Substitutions in a minibinder for ribosomal protein uL24

The starting design was a helical minibinder of 74 residues, modelled with its first two helices lying against large ribosomal subunit protein uL24. All structures and outcomes were computed rather than measured, each effect resting on how a structure prediction model rated the interface.

Target sequence: MQTKKYHVAKGDTVMVIAGKEKAKTGKVLQVLPKKDAVIVEGLNMVKRHVRARGNEPGGITEKEAALHVSNVQLYCTKCVKPVRTRIKVLENGEKQRTCVKCDSSLEN

Starting binder sequence: GPYTEEEYLNLVIAALWAFLDENEDRLSDDDYDRVLEAMIKIVAYYEENGLLDRSVEPEVMGEIIWDEIMRAIA

Predicted starting complex, target first:
């Protein structure tokens, strides 16, 4: 069975490289494989009407809508740019993703 | 038309990622960074100046932009 590989994963800090959210950064909250998309914290906000329930008032709330995976790239905060990652194998055998430019860890 | 603006942009960028994947083995880490930076800049330029003509197939538009990227880093 083959699975689709994405260049970003949940927890990654990414930058949007095109479209209306271009140049904005945020943390990937969720990957949506069926849509080839990601949910990025604070980006692509859409409004929803929430009905009043019991003592809770209704109103307009915002939540993140999906962004296509092609529009985002992993972002290194130390290099202050989108980057490619490398796998580094630690002494205990565990793997971590690192920035190819500065070798800092990109794991959360 | 067959694509919204958002759908077209996504398909063009997907084509560019495919071109980058096809050439990755021949790129140093520094050249990869130069390609990525050029891709971001050139796509932004096309988007901002109305050069993403949706009557052109997305893969063909991707190839046009890819050729420009390659010239920019030559």
């Amino acid at each position: 069975m083959q699975t689709k590989k994405y260049h970003v994963a949940k927890g990654d800090t990414v930058m949007v490289i095109a479209g209306k959210e271009k140049a904005k950064t945020g943390k990937v909250l969720q990957v949506l494989p069926k849509k080839d998309a990601v949910i990025v914290e604070g980006l692509n906000m859409v409004k929803r009407h929430v009905r009043a329930r019991g003592n809770e008032p209704g109103g307009i709330t915002e939540k993140e809508a999906a962004l296509h995976v092609s529009n985002v790239q992993l972002y290194c905060t130390k290099c202050v740019k989108p980057v490619r990652t490398r796998i580094k194998v630690l002494e205990n055998g565990e793997k971590q993703r690192t920035c190819v430019k500065c070798d800092s860890s990109l794991e959360n | 038309g067959p694509y919204t603006e958002e759908e077209y942009l996504n398909l063009v960028i997907a084509a560019l990622w495919a071109f980058l994947d096809e050439n990755e083995d021949r790129l140093s880490d520094d050249d990869y960074d130069r390609v990525l930076e050029a891709m971001i800049k050139i796509v932004a330029y096309y988007e901002e100046n109305g050069l993403l003509d949706r009557s052109v197939e997305p893969e063909v538009m991707g190839e046009i932009i890819w050729d420009e990227i390659m010239r920019a880093i030559a």

On binder helix 1, L9, N10, I13 and W17 met a patch formed by target I17, A18, H68, S70, N71 and Q73. On helix 2, L36 and I40 rested against target P82 and I17, respectively. Binder E24, D29, D30 and D33 formed salt bridges with a basic cluster of target K81, R84, R86 and K101, while binder E47 and E48 paired with target K22.

The first design introduced R26Q+D67N, in a binder loop and helix 3, where neither residue had a lasting contact with the target. It was predicted to bind better and became the best design so far. The new residues made no lasting contact either, so the contacts did not explain the gain.

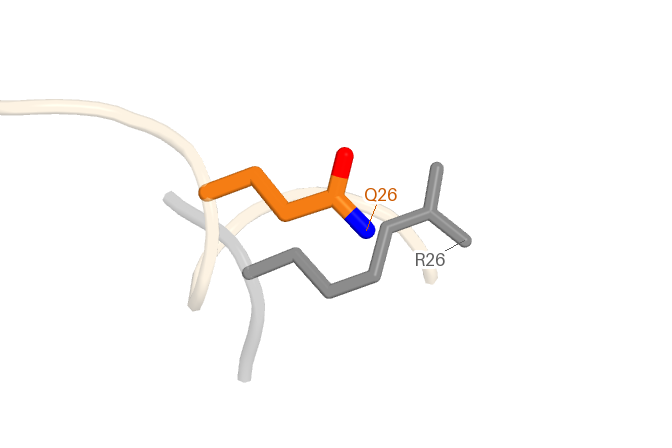
The binder's R26Q site, with the old side chain gray and the new one orange; target residues, blue in close-ups, are too distant to appear here. Only one of the repeated predictions is pictured each time, with dashes for its possible hydrogen bonds; the text counts only contacts that most of the models share.

On that background came L9V+E47D. Binder L9 had touched target A18, and E47 had hydrogen-bonded to the backbone of target G19. The modelled interface deteriorated sharply, and the binder could no longer be placed reliably. Both replacements were shorter and may have failed to reach their partners, though either could have been responsible.

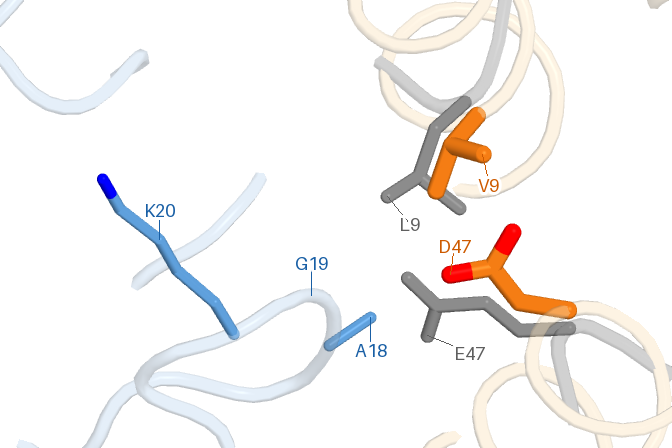
Binder L9V+E47D overlaid on the earlier pose, with target A18, G19 and K20.

In N10R+M39I, the original asparagine had lain against target H68 and shared a backbone hydrogen bond with S70, while the helix 2 methionine had only grazed target I17. This design was expected to be a much weaker binder and had no dependable pose. A long, positive arginine might suit this basic target poorly, but its effect was not isolated.

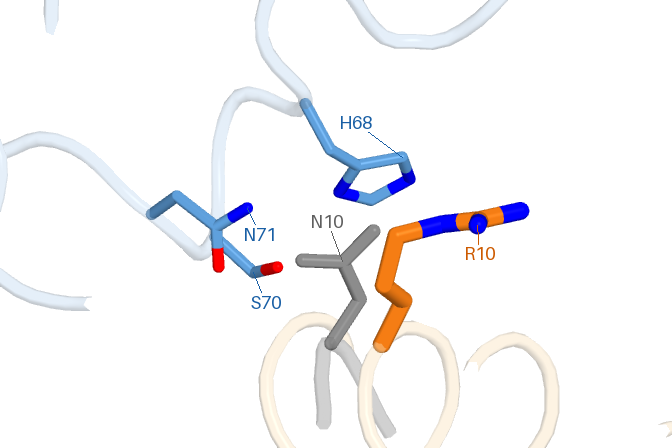
Binder N10R beside target H68, S70 and N71.

L9F+D29A changed the leucine next to target A18 and the aspartate that bridged to target R84. Predicted binding was far worse, with the binder's position left uncertain. The larger ring may have crowded the helix 1 contact, or the loss of a negative charge may have loosened helix 2.

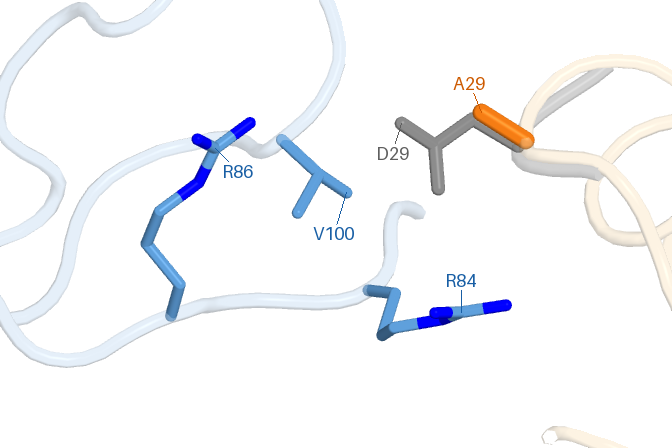
Binder D29A overlaid on the earlier pose, with target R84, R86 and V100.

M39Y, made alone, replaced the methionine that brushed target I17. The design was predicted to bind much worse, and no trustworthy arrangement emerged. A residue with little target contact can still be constrained: the rigid tyrosine ring perhaps did not fit where flexible methionine had.

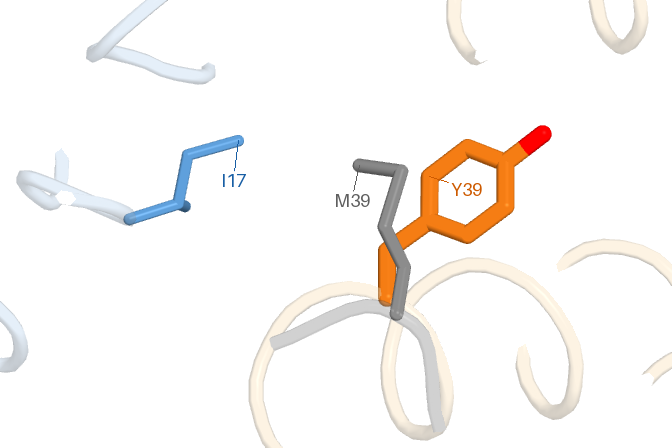
Binder M39Y near target I17.

N10E returned to the asparagine beside target H68 and S70. The modelled interface deteriorated greatly, leaving no reliable contacts to inspect. Negative charge was evidently not favored everywhere on the binder, and the short, neutral amide may have suited this spot better than a longer, charged group.

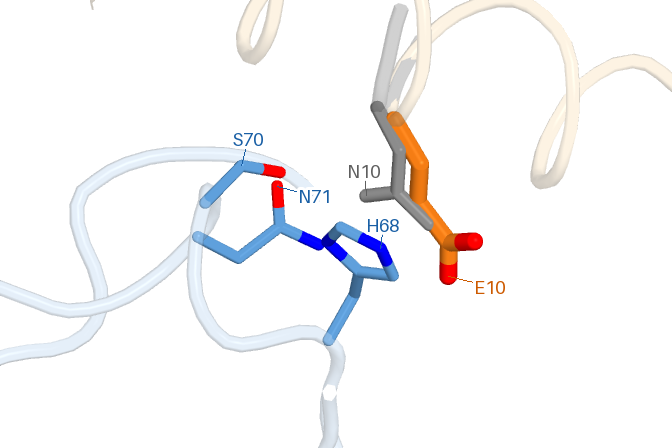
Binder N10E with target H68, S70 and N71.

D29V exchanged the aspartate paired with target R84 for a nonpolar residue. The result was expected to be a weaker binder, and its placement was uncertain. Valine cannot form a salt bridge and is also a poor fit for helices, either of which could account for the decline.

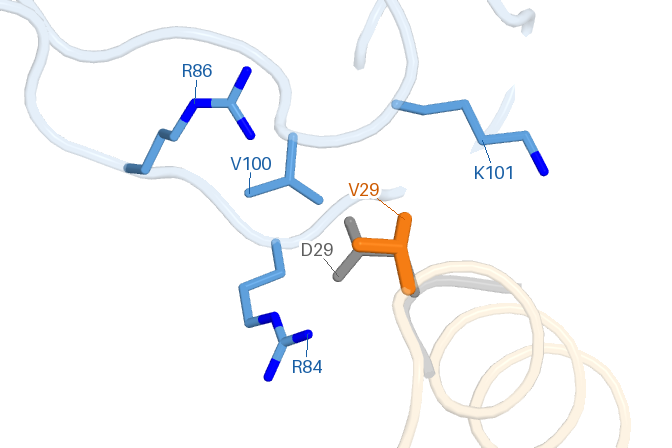
Binder D29V among target R84, R86, V100 and K101.

Y32W+I40D altered two helix 2 residues, the tyrosine lying against target R84 and the isoleucine against target I17. Binding was predicted to be far worse, without a settled pose. Putting a charge against a hydrophobic side chain is usually costly, although the bulkier tryptophan may also have contributed.

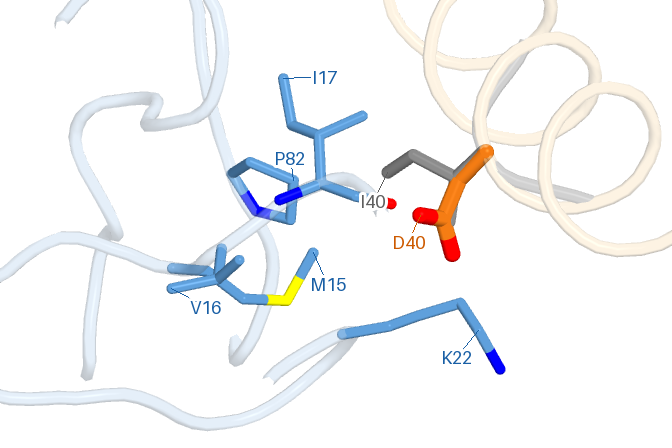
Binder I40D overlaid on the earlier pose, with target M15, V16, I17, K22 and P82.

L9G+I40V shortened the residues touching target A18 and I17. This was expected to be a much weaker binder, and the model could not position it with confidence. Glycine tends to destabilize helices and valine offers less surface than isoleucine, so both were plausible causes.

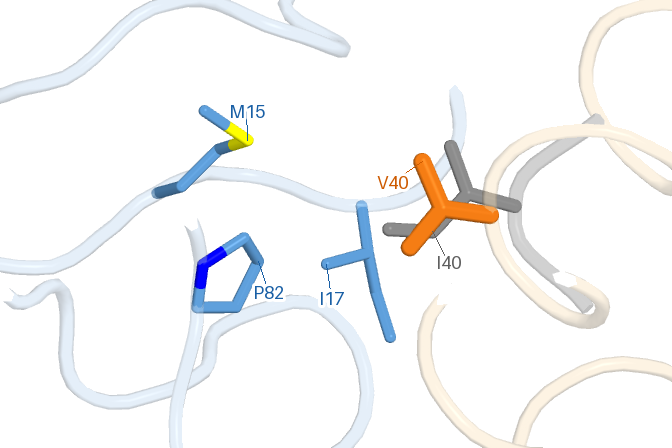
Binder I40V with target M15, I17 and P82.

K41R+Y45E changed two helix 2 residues that had no persistent contact with the target. The modelled interface improved greatly, and the pair joined R26Q+D67N in the best design so far. Neither new residue engaged the target steadily, though binder D33 now packed against target K81. That hardly explained so large a gain. An indirect effect on the helix or on overall charge was possible, and neither substitution could be credited alone.

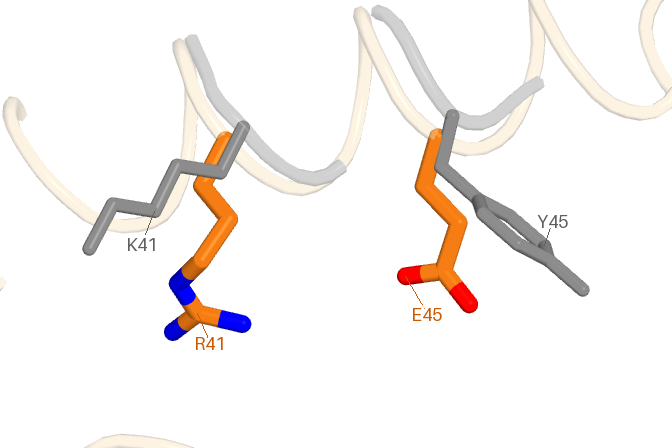
Binder K41R+Y45E, with no target residue near enough to be drawn.

From this new background, E37K+I40W replaced a glutamate then bridging to target K81 and the isoleucine on target I17. The design was predicted to bind far worse and lacked a reliable pose. The new lysine may have been repelled by target K81, and tryptophan may have been too large for the isoleucine's space.

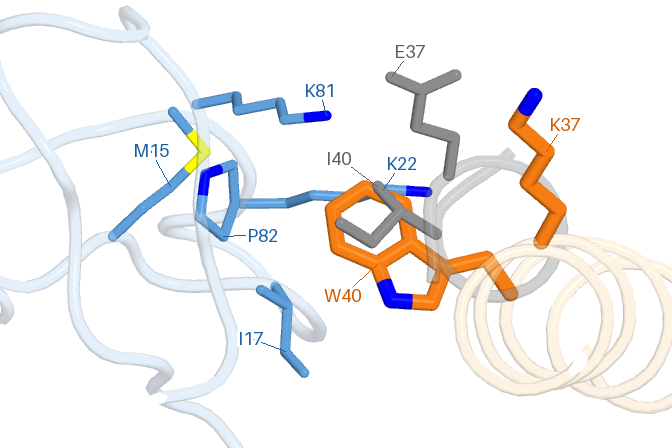
Binder E37K+I40W with target M15, I17, K22, K81 and P82.

D30Y+E47H replaced two acidic residues, one paired with target K101 and the other hydrogen-bonded to the backbone of target G19. The modelled interface deteriorated severely, and where the binder sat became unclear. Losing these polar links at opposite ends of helix 2 was a likely cause, though their shares could not be separated.

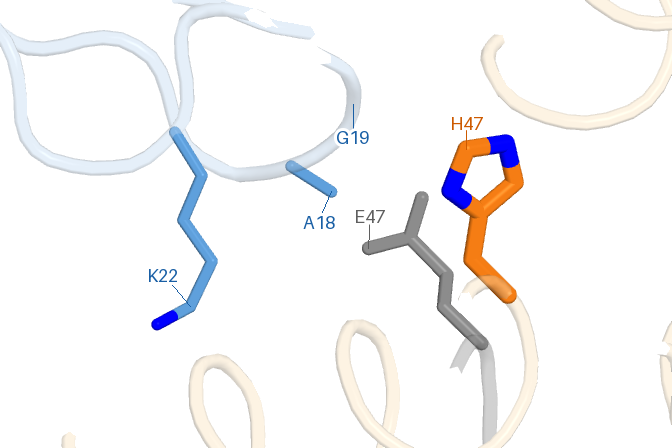
Binder E47H near target A18, G19 and K22.

I13M changed a helix 1 residue that, in the best design so far, touched only target S70. The design was expected to be a much stronger binder, and the substitution was carried forward. M13 reached target I17 and A18 as well as S70, suggesting that its flexible, unbranched chain followed this surface more closely. Elsewhere, binder N10 gained a hydrogen bond to target N71, and binder I40 met target P82. Binder E47 took over from E48 in bridging to target K22, while binder D33 stopped packing against target K81.

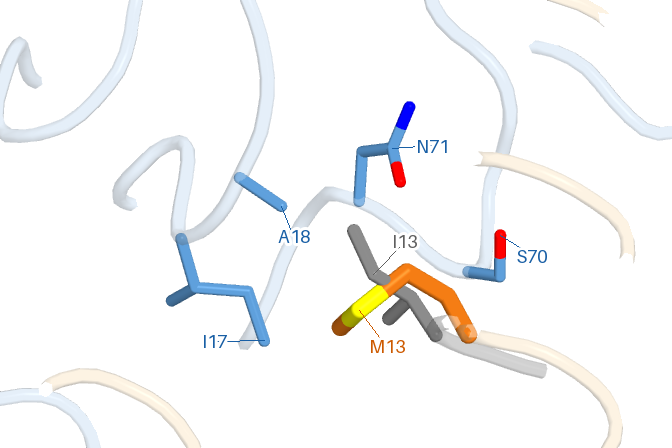
Binder I13M with target I17, A18, S70 and N71.

Next came W17N+I40L. The tryptophan had covered target I17, S70 and Q73 and hydrogen-bonded to the S70 backbone, while the isoleucine had touched target I17 and P82. Predicted binding was about the same, and the pair was not kept. Binder N17 preserved the hydrogen bond without the packing, and L40 retained only target I17. Binder E24 traded its salt bridge with target R84 for a backbone hydrogen bond, and binder L27 gained one to the same residue. The bond at binder position 17 may have mattered more than the ring, or the other changes may have compensated.

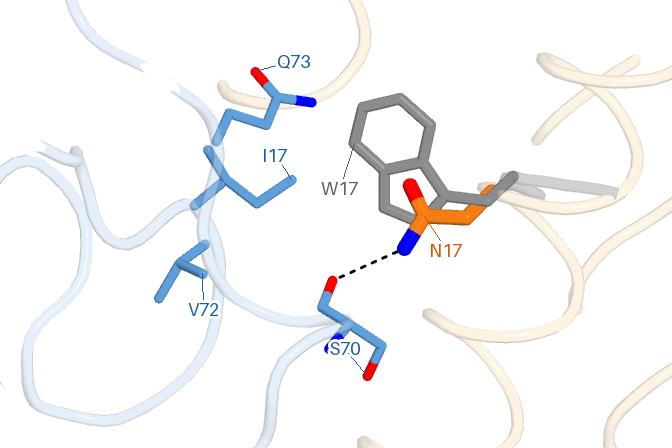
Binder W17N with target I17, S70, V72 and Q73.

L36V+E37G replaced the leucine resting on target P82 and V83 and a glutamate that by now had no steady partner. The design was predicted to bind much worse. Neither new residue held a contact, and binder I40 lost target P82. Valine was probably too short to reach, while glycine may have made helix 2 less stable.

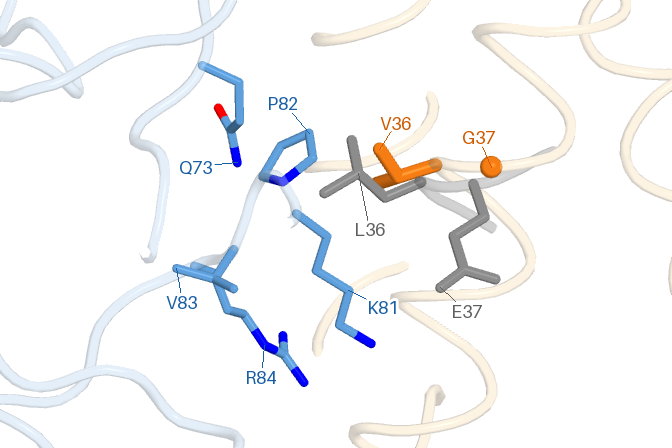
Binder L36V+E37G with target Q73, K81, P82, V83 and R84.

M13W put an aromatic residue in place of the methionine spanning target I17, A18 and S70. The modelled interface deteriorated greatly, with no credible pose. Since methionine had outperformed isoleucine here, the site seemed to reward flexible reach while leaving little room for a broad, rigid ring.

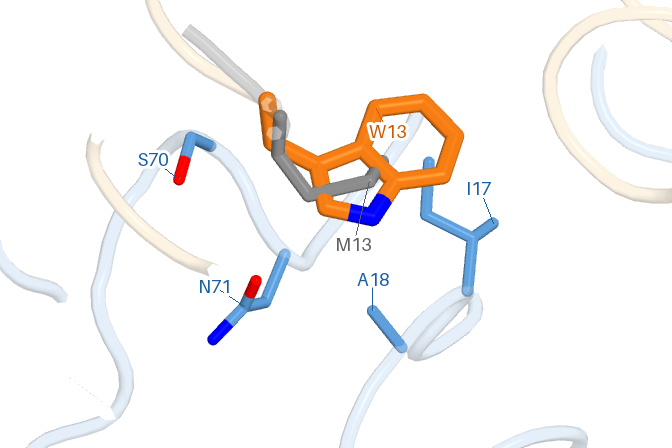
Binder M13W beside target I17, A18, S70 and N71.

N10L+M13S changed that same methionine along with the asparagine that touched target H68 and hydrogen-bonded to N71. A far weaker binder was expected, and its position could not be established. Leucine has no side-chain hydrogen-bonding group and serine offers little nonpolar surface, so either might have undermined helix 1's hold.

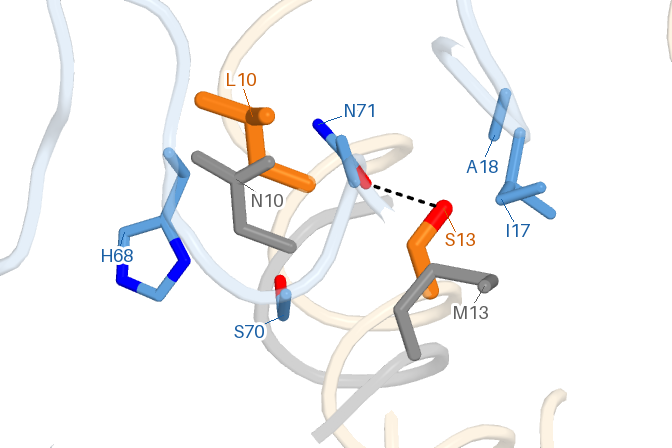
Binder N10L+M13S with target I17, A18, H68, S70 and N71.

L9Q placed a polar side chain where leucine had touched target A18. The modelled interface was rated about the same, so leucine stayed. Binder Q9 hydrogen-bonded to target N71, and binder E6 gained a salt bridge with target K20. These polar contacts may have offset the lost packing. The earlier valine, phenylalanine and glycine variants each carried another substitution, so they had never shown that leucine was essential.

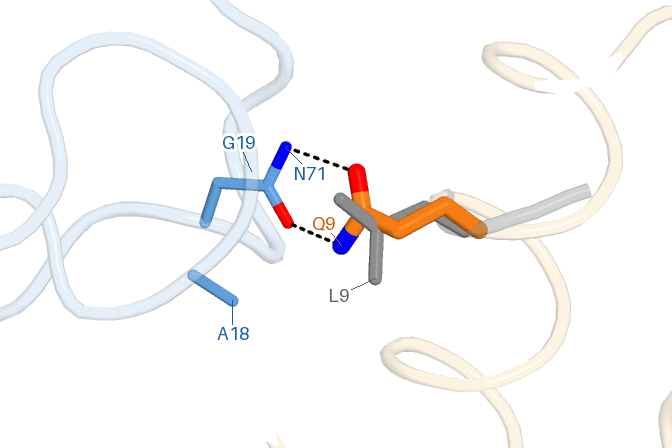
Binder L9Q near target A18, G19 and N71.

D33W+L36I replaced the aspartate that bridged to target K81 and lay against K101, together with the leucine on target P82 and V83. This design was predicted to bind far worse. Binder W33 leaned on target K81 and P82, and I36 kept only target P82. Binder W17, D29 and I40 lost their contacts with target I17, R86 and P82, respectively. New backbone hydrogen bonds from binder E24 and L27 to target R84, and packing of binder M39 against target I17, apparently did not make up for the lost salt bridges and altered fit.

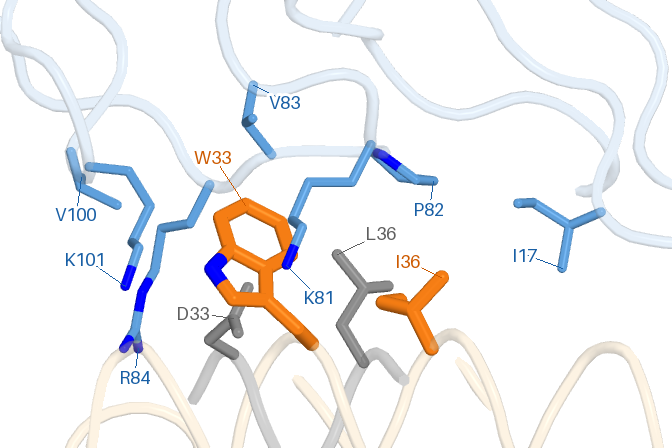
Binder D33W+L36I with target I17, K81, P82, V83, R84 and K101.

The best design overall carried I13M+R26Q+K41R+Y45E+D67N. It had a confidently modelled interface and was expected to be a much stronger binder than the start.

Final binder sequence: GPYTEEEYLNLVMAALWAFLDENEDQLSDDDYDRVLEAMIRIVAEYEENGLLDRSVEPEVMGEIIWNEIMRAIA

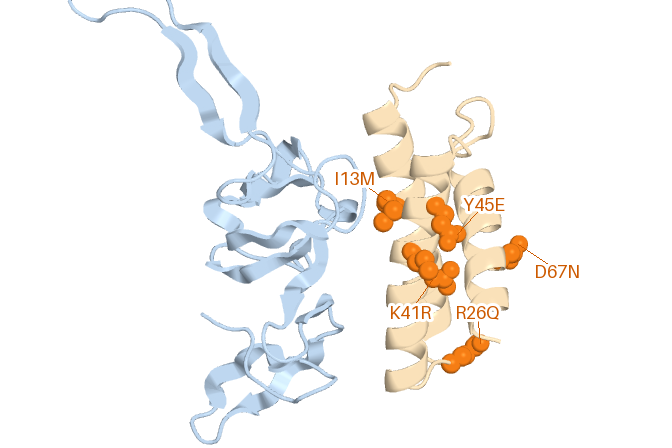
The whole final complex, with the target pale blue, the binder pale orange and side chains that differ from the start as orange spheres.

For this target, the predictions favored a nonpolar center flanked by acidic residues. On binder helix 1, they preferred flexible methionine at position 13 against target I17, A18 and S70, and asparagine at 10 beside target H68 and N71. Binder position 9 accepted leucine or glutamine, and position 17 accepted a smaller hydrogen-bond donor, at least alongside I40L. On helix 2, they favored leucine at 36 and isoleucine or leucine at 40, covering target P82, V83 and I17. They also favored keeping binder E24, D29, D30 and D33 facing the target's basic cluster and E47 beside target G19 and K22, though only D29 among these was tested alone. The two retained pairs outside the contact surface helped for unclear reasons. The predictions argued against large rings at binder positions 13 and 39, glutamate at 10 and valine at 29, and, less certainly because the substitutions came in pairs, against shrinking the central nonpolar residues or putting a charge or bulky ring at 40.